Designing a minibinder for an LCCL domain-containing protein from Ciona intestinalis

Target sequence: MARHESCLLQGSDFNQQRFDVQCSGHCFLSTDSVWGTGIYADHSYICRAAVQNRRLGKFEDGIIHVEIIEGQASYNSTERVESHLLSKSHGPCHRSFRFTDE

Starting binder sequence: MRRATKAERRARRVRGLRSIQQDVEEDPSFFAKLRERAIRNAYAGMPPEEREAERRAIIGMYAQYLAEFEEGMAEVERDA

In silico complex, binder last:
């Protein structure tokens, strides 16, 4: 189904330093991985990370503004009661992303 | 710096819920297909002895998602 193609976009899919992603309301319904909290390893799934970061609510459609930044030596996990919004810790990565307001 | 208003966030949520409702109307197995994809993906990286517990967890997770979706749609219909 074409409607969830944006749900599979990872930071690593982009060569641009700043870009927008249209996230569908069902993107949080996956088990696709997110590494980090606030700053994410670039192979994290962008739309799920946006829900984990509370830039999107559950079921919310929205445009998410993303910035690629330098890699980190480590990425912090978070655990939430919902479990579906868990992120994982990770060691060094070459590139990261974060969310911006524009 | 601009952040979304409460009304804008609500409108985005309503739009997302209605889009999922359309998916379900077009394919009543929509949630089941998502669940099965998640199970297949989990199994691919998992030893056989762990698979049953993971399958049960994923089934529970998608039952929760469906309940949340139904509650969200009831709210949307009440406010319409």
């Amino acid at each position: 189904m074409a409607r969830h193609e944006s749900c599979l976009l990872q930071g690593s899919d982009f060569n641009q330093q700043r870009f927008d992603v249209q996230c569908s309301g069902h993107c949080f319904l996956s088990t696709d991985s997110v590494w980090g909290t606030g700053i994410y390893a670039d192979h994290s799934y962008i739309c799920r990370a946006a829900v984990q970061n509370r830039r999107l609510g559950k079921f919310e459609d929205g445009i998410i503004h993303v910035e690629i930044i330098e890699g980190q030596a480590s990425y912090n996990s978070t655990e939430r009661v919902e479990s579906h919004l868990l992120s994982k810790s990770h060691g060094p990565c070459h590139r990261s992303f974060r969310f911006t307001d524009e | 710096m601009r952040r979304a208003t409460k009304a804008e966030r609500r409108a985005r949520r309503v739009r997302g819920l209605r889009s999922i409702q359309q998916d379900v109307e077009e394919d009543p197995s929509f949630f089941a297909k998502l669940r099965e994809r998640a199970i297949r993906n989990a199994y691919a990286g998992m030893p056989p002895e762990e698979r049953e517990a993971e399958r049960r967890a994923i089934i529970g997770m998608y039952a929760q998602y469906l309940a949340e979706f139904e509650e969200g749609m009831a709210e949307v219909e009440r406010d319409a």

Every structure and binding outcome described here comes from computation, with no experimental measurement behind it.

Round 1. Is the replacement Ala57→Arg, in the binder's third helix, expected to increase affinity over the reference, meaning the best design so far? Result: No change is expected. Neither alanine nor the long, charged arginine makes steady contact with the target. Binder Met61 loses its packing against target His84, at no evident cost. The starting design remains the reference.

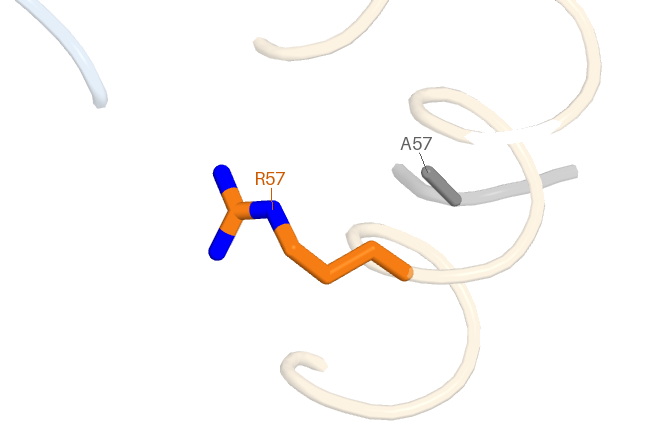
Ala57→Arg, with no target residue near enough to draw; close-ups show the old side chain in gray, the new one in orange and target residues in blue. Each close-up shows one of several predicted models, with close polar atoms joined by dashes; the text follows the consensus of the predictions, so the two can differ.

Round 2. What is the verdict on Arg9→Lys with Ile20→Thr, both in the binder's first helix? Result: Neutral, by prediction. Lysine keeps the salt bridge to target Glu60 but not arginine's packing there. Isoleucine rests against target His26 and Phe59, which the smaller threonine only grazes. Binder Arg12 also loses its salt bridge to Glu60. These losses appear tolerable, but the reference stays.

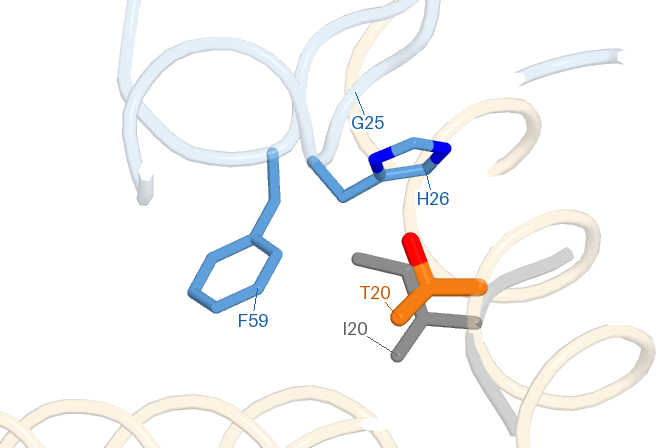
Ile20→Thr beside target Gly25, His26 and Phe59.

Round 3. Does Leu17→Glu, in the binder's first helix, make the modelled association less stable? Result: Yes, it becomes less stable. Both side chains pack against target Phe59, and binder Arg13 now does too. The likely problem is chemical: leucine suits an aromatic ring, whereas glutamate brings a charge that is costly to shield from water. Leu17 stays.

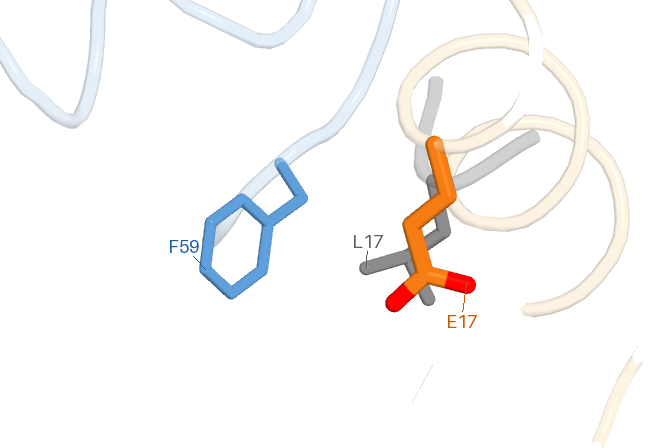
Leu17→Glu beside target Phe59.

Round 4. Imagine a binder that differs from the reference only by Arg12→Gln and Arg15→Pro, in the first helix. How would its affinity compare? Result: Lower predicted affinity. Arg12 packs against target Glu60 and Asp61, with a salt bridge to the first and a backbone hydrogen bond to the second. Glutamine keeps only the Glu60 packing. Position 15 just brushes Asp61 either way, but proline can distort a helix and may displace the neighbouring backbone. The two effects cannot be separated, and both replacements are dropped.

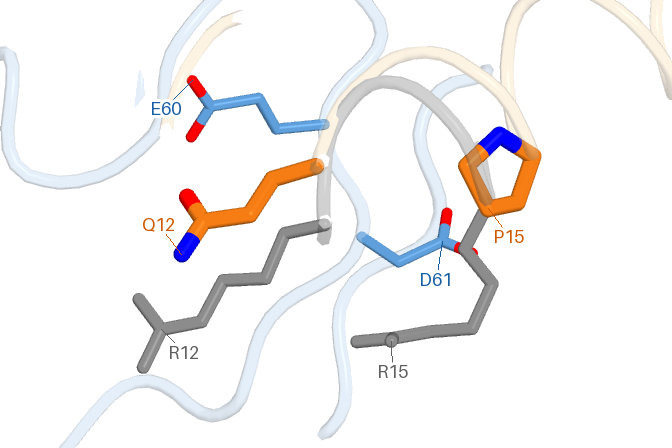
Arg12→Gln and Arg15→Pro beside target Glu60 and Asp61.

Round 5. What happens to affinity when Gly16→Met is introduced into the binder's first helix? Result: Predicted affinity falls sharply. Glycine lies close to target Gly25, Phe59 and Asp61, touching them only lightly. With methionine, the binder cannot be placed reliably on the target, so its contacts are unknown. Probably the helix approaches too closely here to leave room for a long side chain. Gly16 stays.

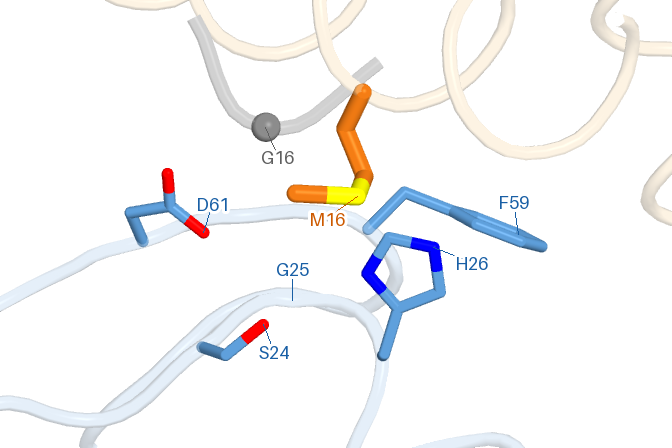
Gly16→Met with target Ser24, Gly25, His26, Phe59 and Asp61.

Round 6. Is Met61→Ile, in the binder's third helix, expected to increase affinity? Result: Yes, an increase is expected. Methionine packs against target His84, while isoleucine merely brushes target Thr31, so its own contacts do not explain the gain. Elsewhere, binder Arg13 gains a hydrogen bond to the backbone of target Lys58 and packing on Phe59. Binder Tyr62 settles against target Ser30, although binder Phe30 leaves target His26. The shorter, branched side chain may let the binder seat itself better. This design becomes the reference.

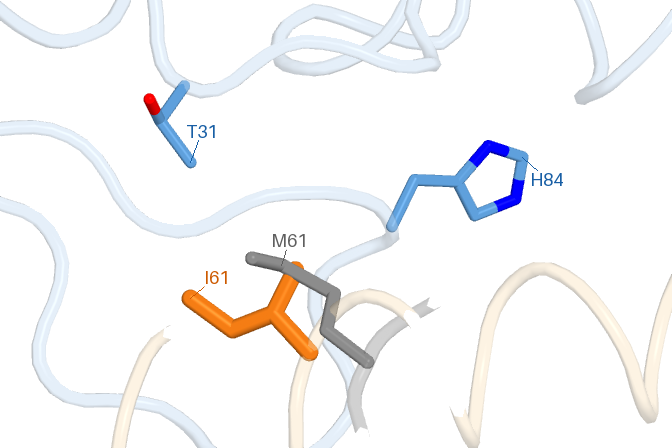
Met61→Ile with target Thr31 and His84.

Round 7. What is the verdict on Asp23→Val in the binder's first helix with Ile61→Val in its third? Result: Detrimental, according to the prediction. Asp23 forms a salt bridge with target Arg3, which uncharged valine cannot replace. Shortening position 61 removes its light touch on target Thr31. Binder Tyr65 also loses a hydrogen bond to the backbone of target Phe28. Either replacement could be responsible, and neither is kept.

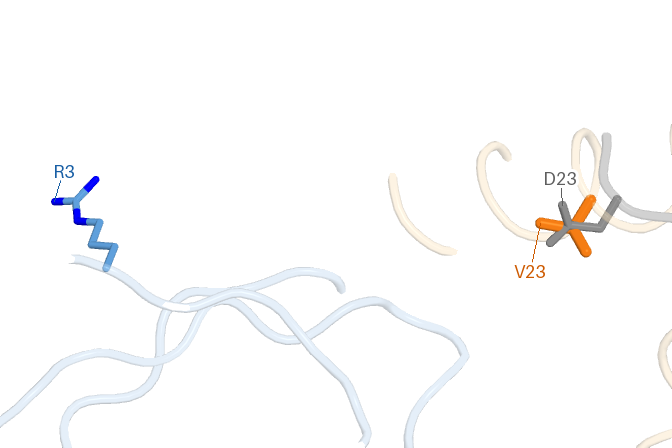
Asp23→Val with target Arg3.

Round 8. Do Arg37→Gln in the binder's second helix and Ile58→Leu in its third make the modelled association less stable? Result: No, it becomes more stable. Glutamine gives up arginine's salt bridge to target Asp32 and makes no steady contact. Leucine just reaches target Thr31, which isoleucine does not. Binder Tyr62 gains packing on Thr31 as binder Ala38 loses it, and binder Ile20 meets target Leu29. Binder Asp23 trades its salt bridge with target Arg3 for a hydrogen bond to His26. Improved packing may outweigh the lost charge pairs. Both replacements enter the reference, with the credit shared.

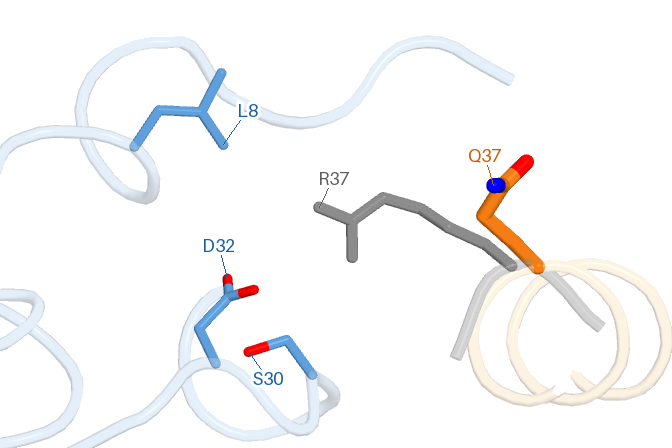
Arg37→Gln with target Leu8, Ser30 and Asp32.

Round 9. Suppose the binder carries Arg3→Lys in its opening loop and Gly16→Ser in its first helix. How would its affinity compare with the reference? Result: Much lower predicted affinity. Lysine loses arginine's salt bridge to target Asp101. Serine packs against target Gly25 and Phe59, but binder Arg12 loses its packing and salt bridge with target Glu60 and its backbone bond to Asp61. Together with round 5, this suggests that even a small side chain at 16 pushes the helix away, though Lys3 may contribute. Neither is kept.

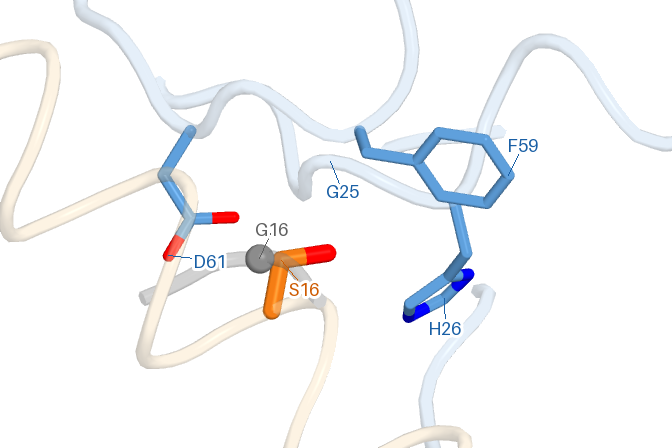
Gly16→Ser with target Gly25, His26, Phe59 and Asp61.

Round 10. What happens to affinity with Asn41→Asp in the binder's second helix and Tyr65→Lys in its third? Result: Predicted affinity rises. Tyrosine packs against target Phe28 and Leu29 and hydrogen-bonds to Arg48 and the backbones of Phe28 and Ser30. Lysine retains just the Phe28 bond and the Leu29 packing, which suit its amino tip and hydrocarbon stem. Asn41 has no steady contact, and aspartate puts a like charge near target Asp32. These local changes do not explain the gain. Elsewhere, binder Ile61 now packs on target Ser83, and binder Met1 gains packing on target His65 and a backbone bond to Asp101. The pair is carried into the reference.

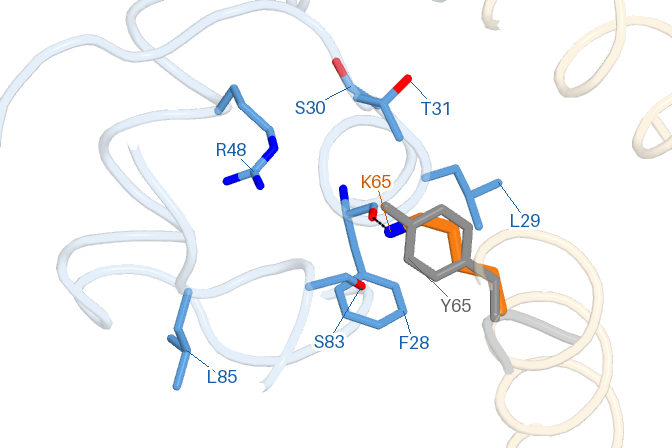
Tyr65→Lys with target Phe28, Leu29, Ser30, Thr31, Arg48, Ser83 and Leu85.

Round 11. Are Ala38→Leu in the binder's second helix and Ile61→Thr in its third expected to increase affinity? Result: No; a large decrease is expected. Leucine packs against target Thr31, which alanine only grazes, but binder Leu58 loses its own packing there. The smaller, polar threonine loses isoleucine's contact with target Ser83, and binder Lys65 ends up near the like charge of target Arg48. Crowding at Thr31, poorer filling at 61, or both could account for the drop. The reference stays.

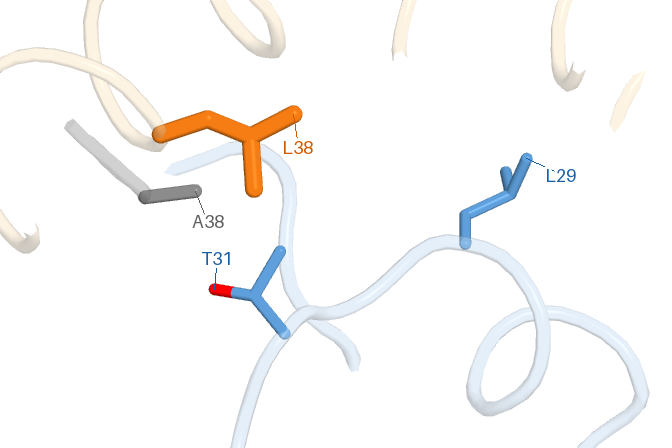
Ala38→Leu with target Leu29 and Thr31.

Round 12. What is the verdict on Met1→Asn at the binder's tip with Arg12→Ala in its first helix? Result: Predicted to be neutral. Asparagine keeps methionine's packing on target Asp101, exchanges target His65 for Glu102, and moves the hydrogen bond from Asp101 to the Glu102 backbone. Alanine loses all of arginine's side-chain contacts but preserves the backbone bond to target Asp61. That bond, lost in rounds 4 and 9, may matter more than the charge, unless Asn1 is compensating. Neither replacement is kept.

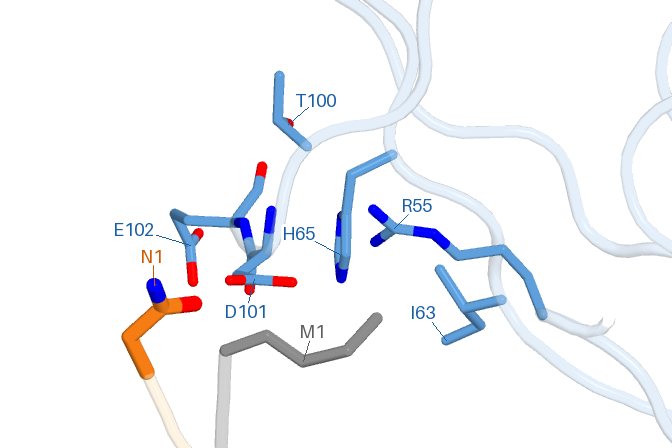
Met1→Asn with target Arg55, Ile63, His65, Thr100, Asp101 and Glu102.

Round 13. Do Met1→Leu at the binder's tip and Glu68→Asp in its third helix make the modelled association less stable? Result: No, stability is about the same. Leucine packs on target His65 and Asp101 as methionine does, adding Glu102 but losing the backbone bond. Aspartate, though shorter than glutamate, keeps the salt bridge to target Lys58 and the packing on Lys58 and Phe59. Both replacements largely preserve the chemistry, and the reference stays.

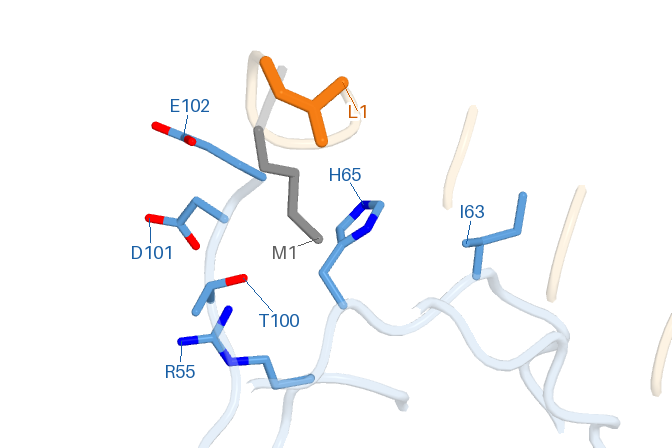
Met1→Leu with target Arg55, Ile63, His65, Thr100, Asp101 and Glu102.

Round 14. Imagine a binder whose only difference from the reference is Tyr62→Ala, in the third helix. How would its affinity compare? Result: Far lower predicted affinity. Tyrosine packs against target Thr31 and hydrogen-bonds to both Thr31 and the backbone of Leu29. Alanine makes no steady contact. Binder Phe30, Ala38 and Lys65 gain packing nearby, evidently without making up the loss. This single replacement marks Tyr62 as an anchor, probably because it supplies both bulk and a well-placed hydroxyl. It stays.

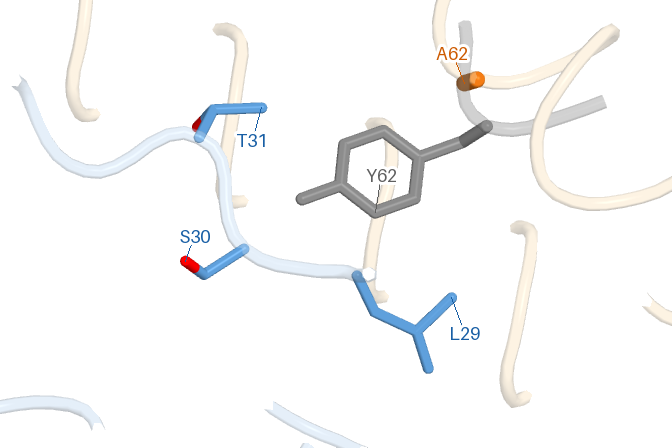
Tyr62→Ala with target Leu29, Ser30 and Thr31.

Round 15. What happens to affinity with Leu34→Phe in the binder's second helix and Tyr62→Glu in its third? Result: Predicted affinity falls steeply. Phenylalanine keeps leucine's packing on target Ala2 and Leu29 while exchanging Arg3 for Ser30. Glutamate can accept hydrogen bonds, yet it retains none of tyrosine's contacts with target Leu29 and Thr31. Given round 14, losing tyrosine is probably enough to explain the result, leaving the effect of Phe34 unknown. Both are dropped.

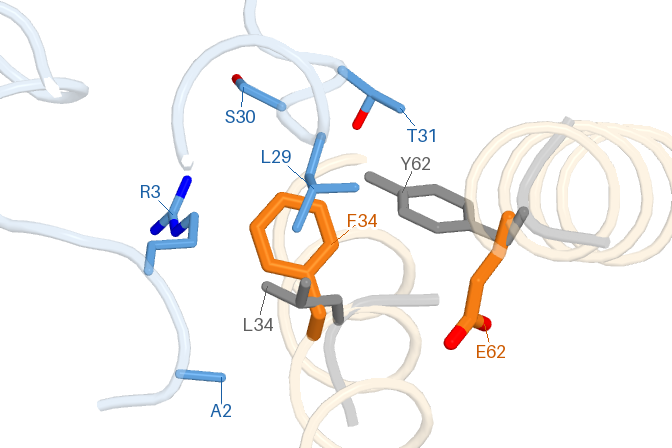
Leu34→Phe and Tyr62→Glu with target Ala2, Arg3, Leu29, Ser30 and Thr31.

Round 16. Is Asp23→Glu, in the binder's first helix, expected to increase affinity? Result: No change is expected. Aspartate hydrogen-bonds to target His26, whereas the longer glutamate keeps the charge but only skims that residue. Binder Met1 also loses its backbone bond to target Asp101. Neither bond appears essential. Asp23 stays.

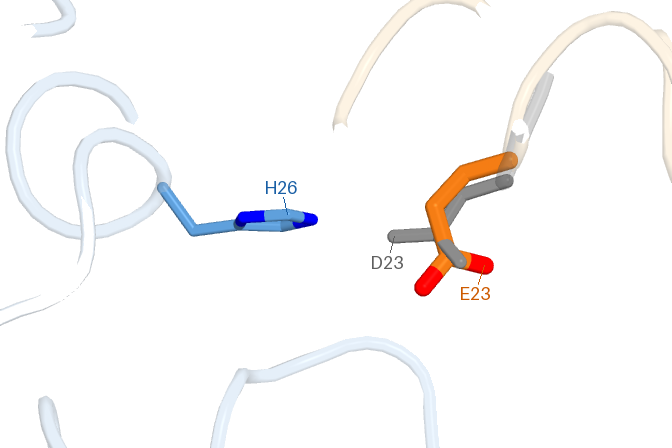
Asp23→Glu beside target His26.

Round 17. What is the verdict on Arg13→Ala in the binder's first helix with Glu68→Asp in its third? Result: Neutral in the prediction. Arginine and alanine alike make only glancing contact with target Lys58, Phe59 and Glu60, so the long side chain seems to contribute little in this reference. Aspartate preserves glutamate's contacts with Lys58 and Phe59 and adds packing on target Phe28, without evident benefit. The reference is unchanged.

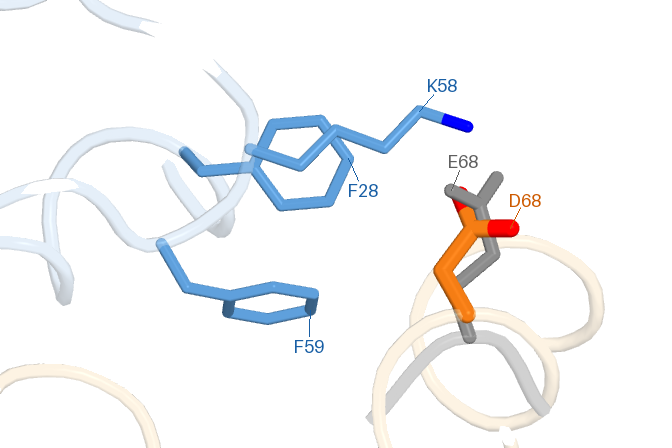
Glu68→Asp with target Phe28, Lys58 and Phe59.

Round 18. Do Arg2→Val in the binder's opening loop and Glu68→Asp in its third helix make the modelled association less stable? Result: No, stability is roughly unchanged. Arginine lightly touches target Glu102 and valine lightly touches Asp101, so no firm charge pair is sacrificed. Binder Met1 slips off target His65. Aspartate again holds the salt bridge to target Lys58 and packs on Phe28, Lys58 and Phe59. Neither replacement is kept.

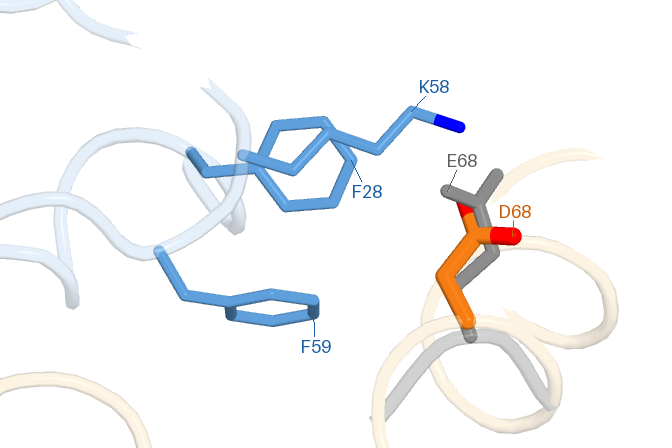
Glu68→Asp beside target Phe28, Lys58 and Phe59.

Round 19. Suppose the binder carries Leu58→Ile and Glu68→Asp, both in its third helix. How would its affinity compare with the reference? Result: Lower predicted affinity. Leucine packs against target Thr31, while isoleucine, which branches nearer the backbone, makes no steady contact. Aspartate keeps glutamate's contacts with target Lys58 and Phe59. Because Asp68 appears in three neutral pairs, position 58 is the likelier cause, which also fits round 8. The reference stays.

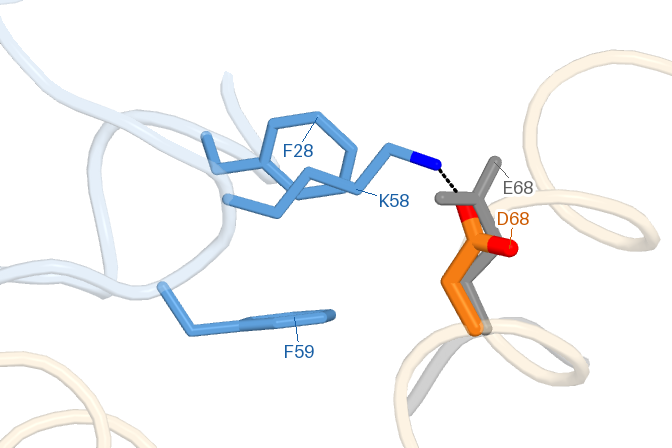
Glu68→Asp shown with target Phe28, Lys58 and Phe59.

The best design overall comes from round 10 and carries Arg37→Gln, Asn41→Asp, Ile58→Leu, Met61→Ile and Tyr65→Lys. It is predicted to bind far better than the starting design, with a confidently modelled interface.

Final binder sequence: MRRATKAERRARRVRGLRSIQQDVEEDPSFFAKLREQAIRDAYAGMPPEEREAERRALIGIYAQKLAEFEEGMAEVERDA

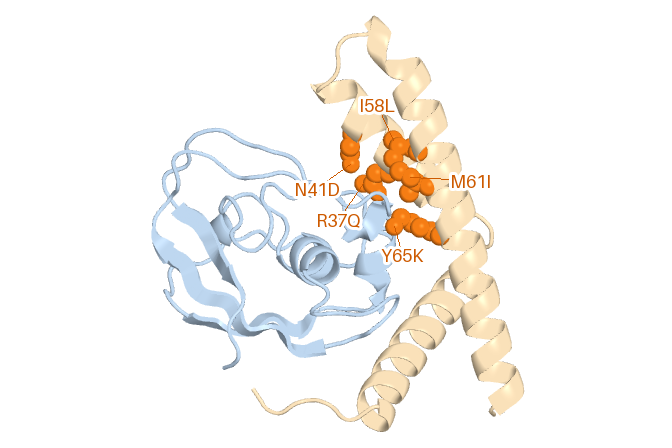
The final complex, with the target in pale blue, the binder in pale orange and side chains that differ from the start as orange spheres.

The predictions favor a binder that grips two patches of this target. At target Phe28 to Thr31, they favor tyrosine at binder position 62 for packing and hydrogen bonding, supported by Leu58 against Thr31 and Ile61 against nearby Ser83. Binder Ile20, Phe31, Leu34 and the stem of Lys65 cover target Leu29, although their separate contributions are not established.

At target Lys58 to Asp61, the predictions favor a nonpolar residue such as leucine at binder position 17 against Phe59, glycine at 16, and an undisturbed first helix whose backbone bonds to Asp61. Either acidic residue at binder position 68 pairs with Lys58, and either arginine or lysine at 9 pairs with Glu60. Binder positions 1, 2, 13 and 57 appear tolerant, and several salt bridges seem dispensable.

The predictions disfavor adding a side chain at binder position 16, placing an acid at 17 or removing Tyr62. With less certainty, since these come from paired replacements, they also disfavor proline at 15, valine at 23, extra bulk at 38, isoleucine at 58 and smaller residues at 61.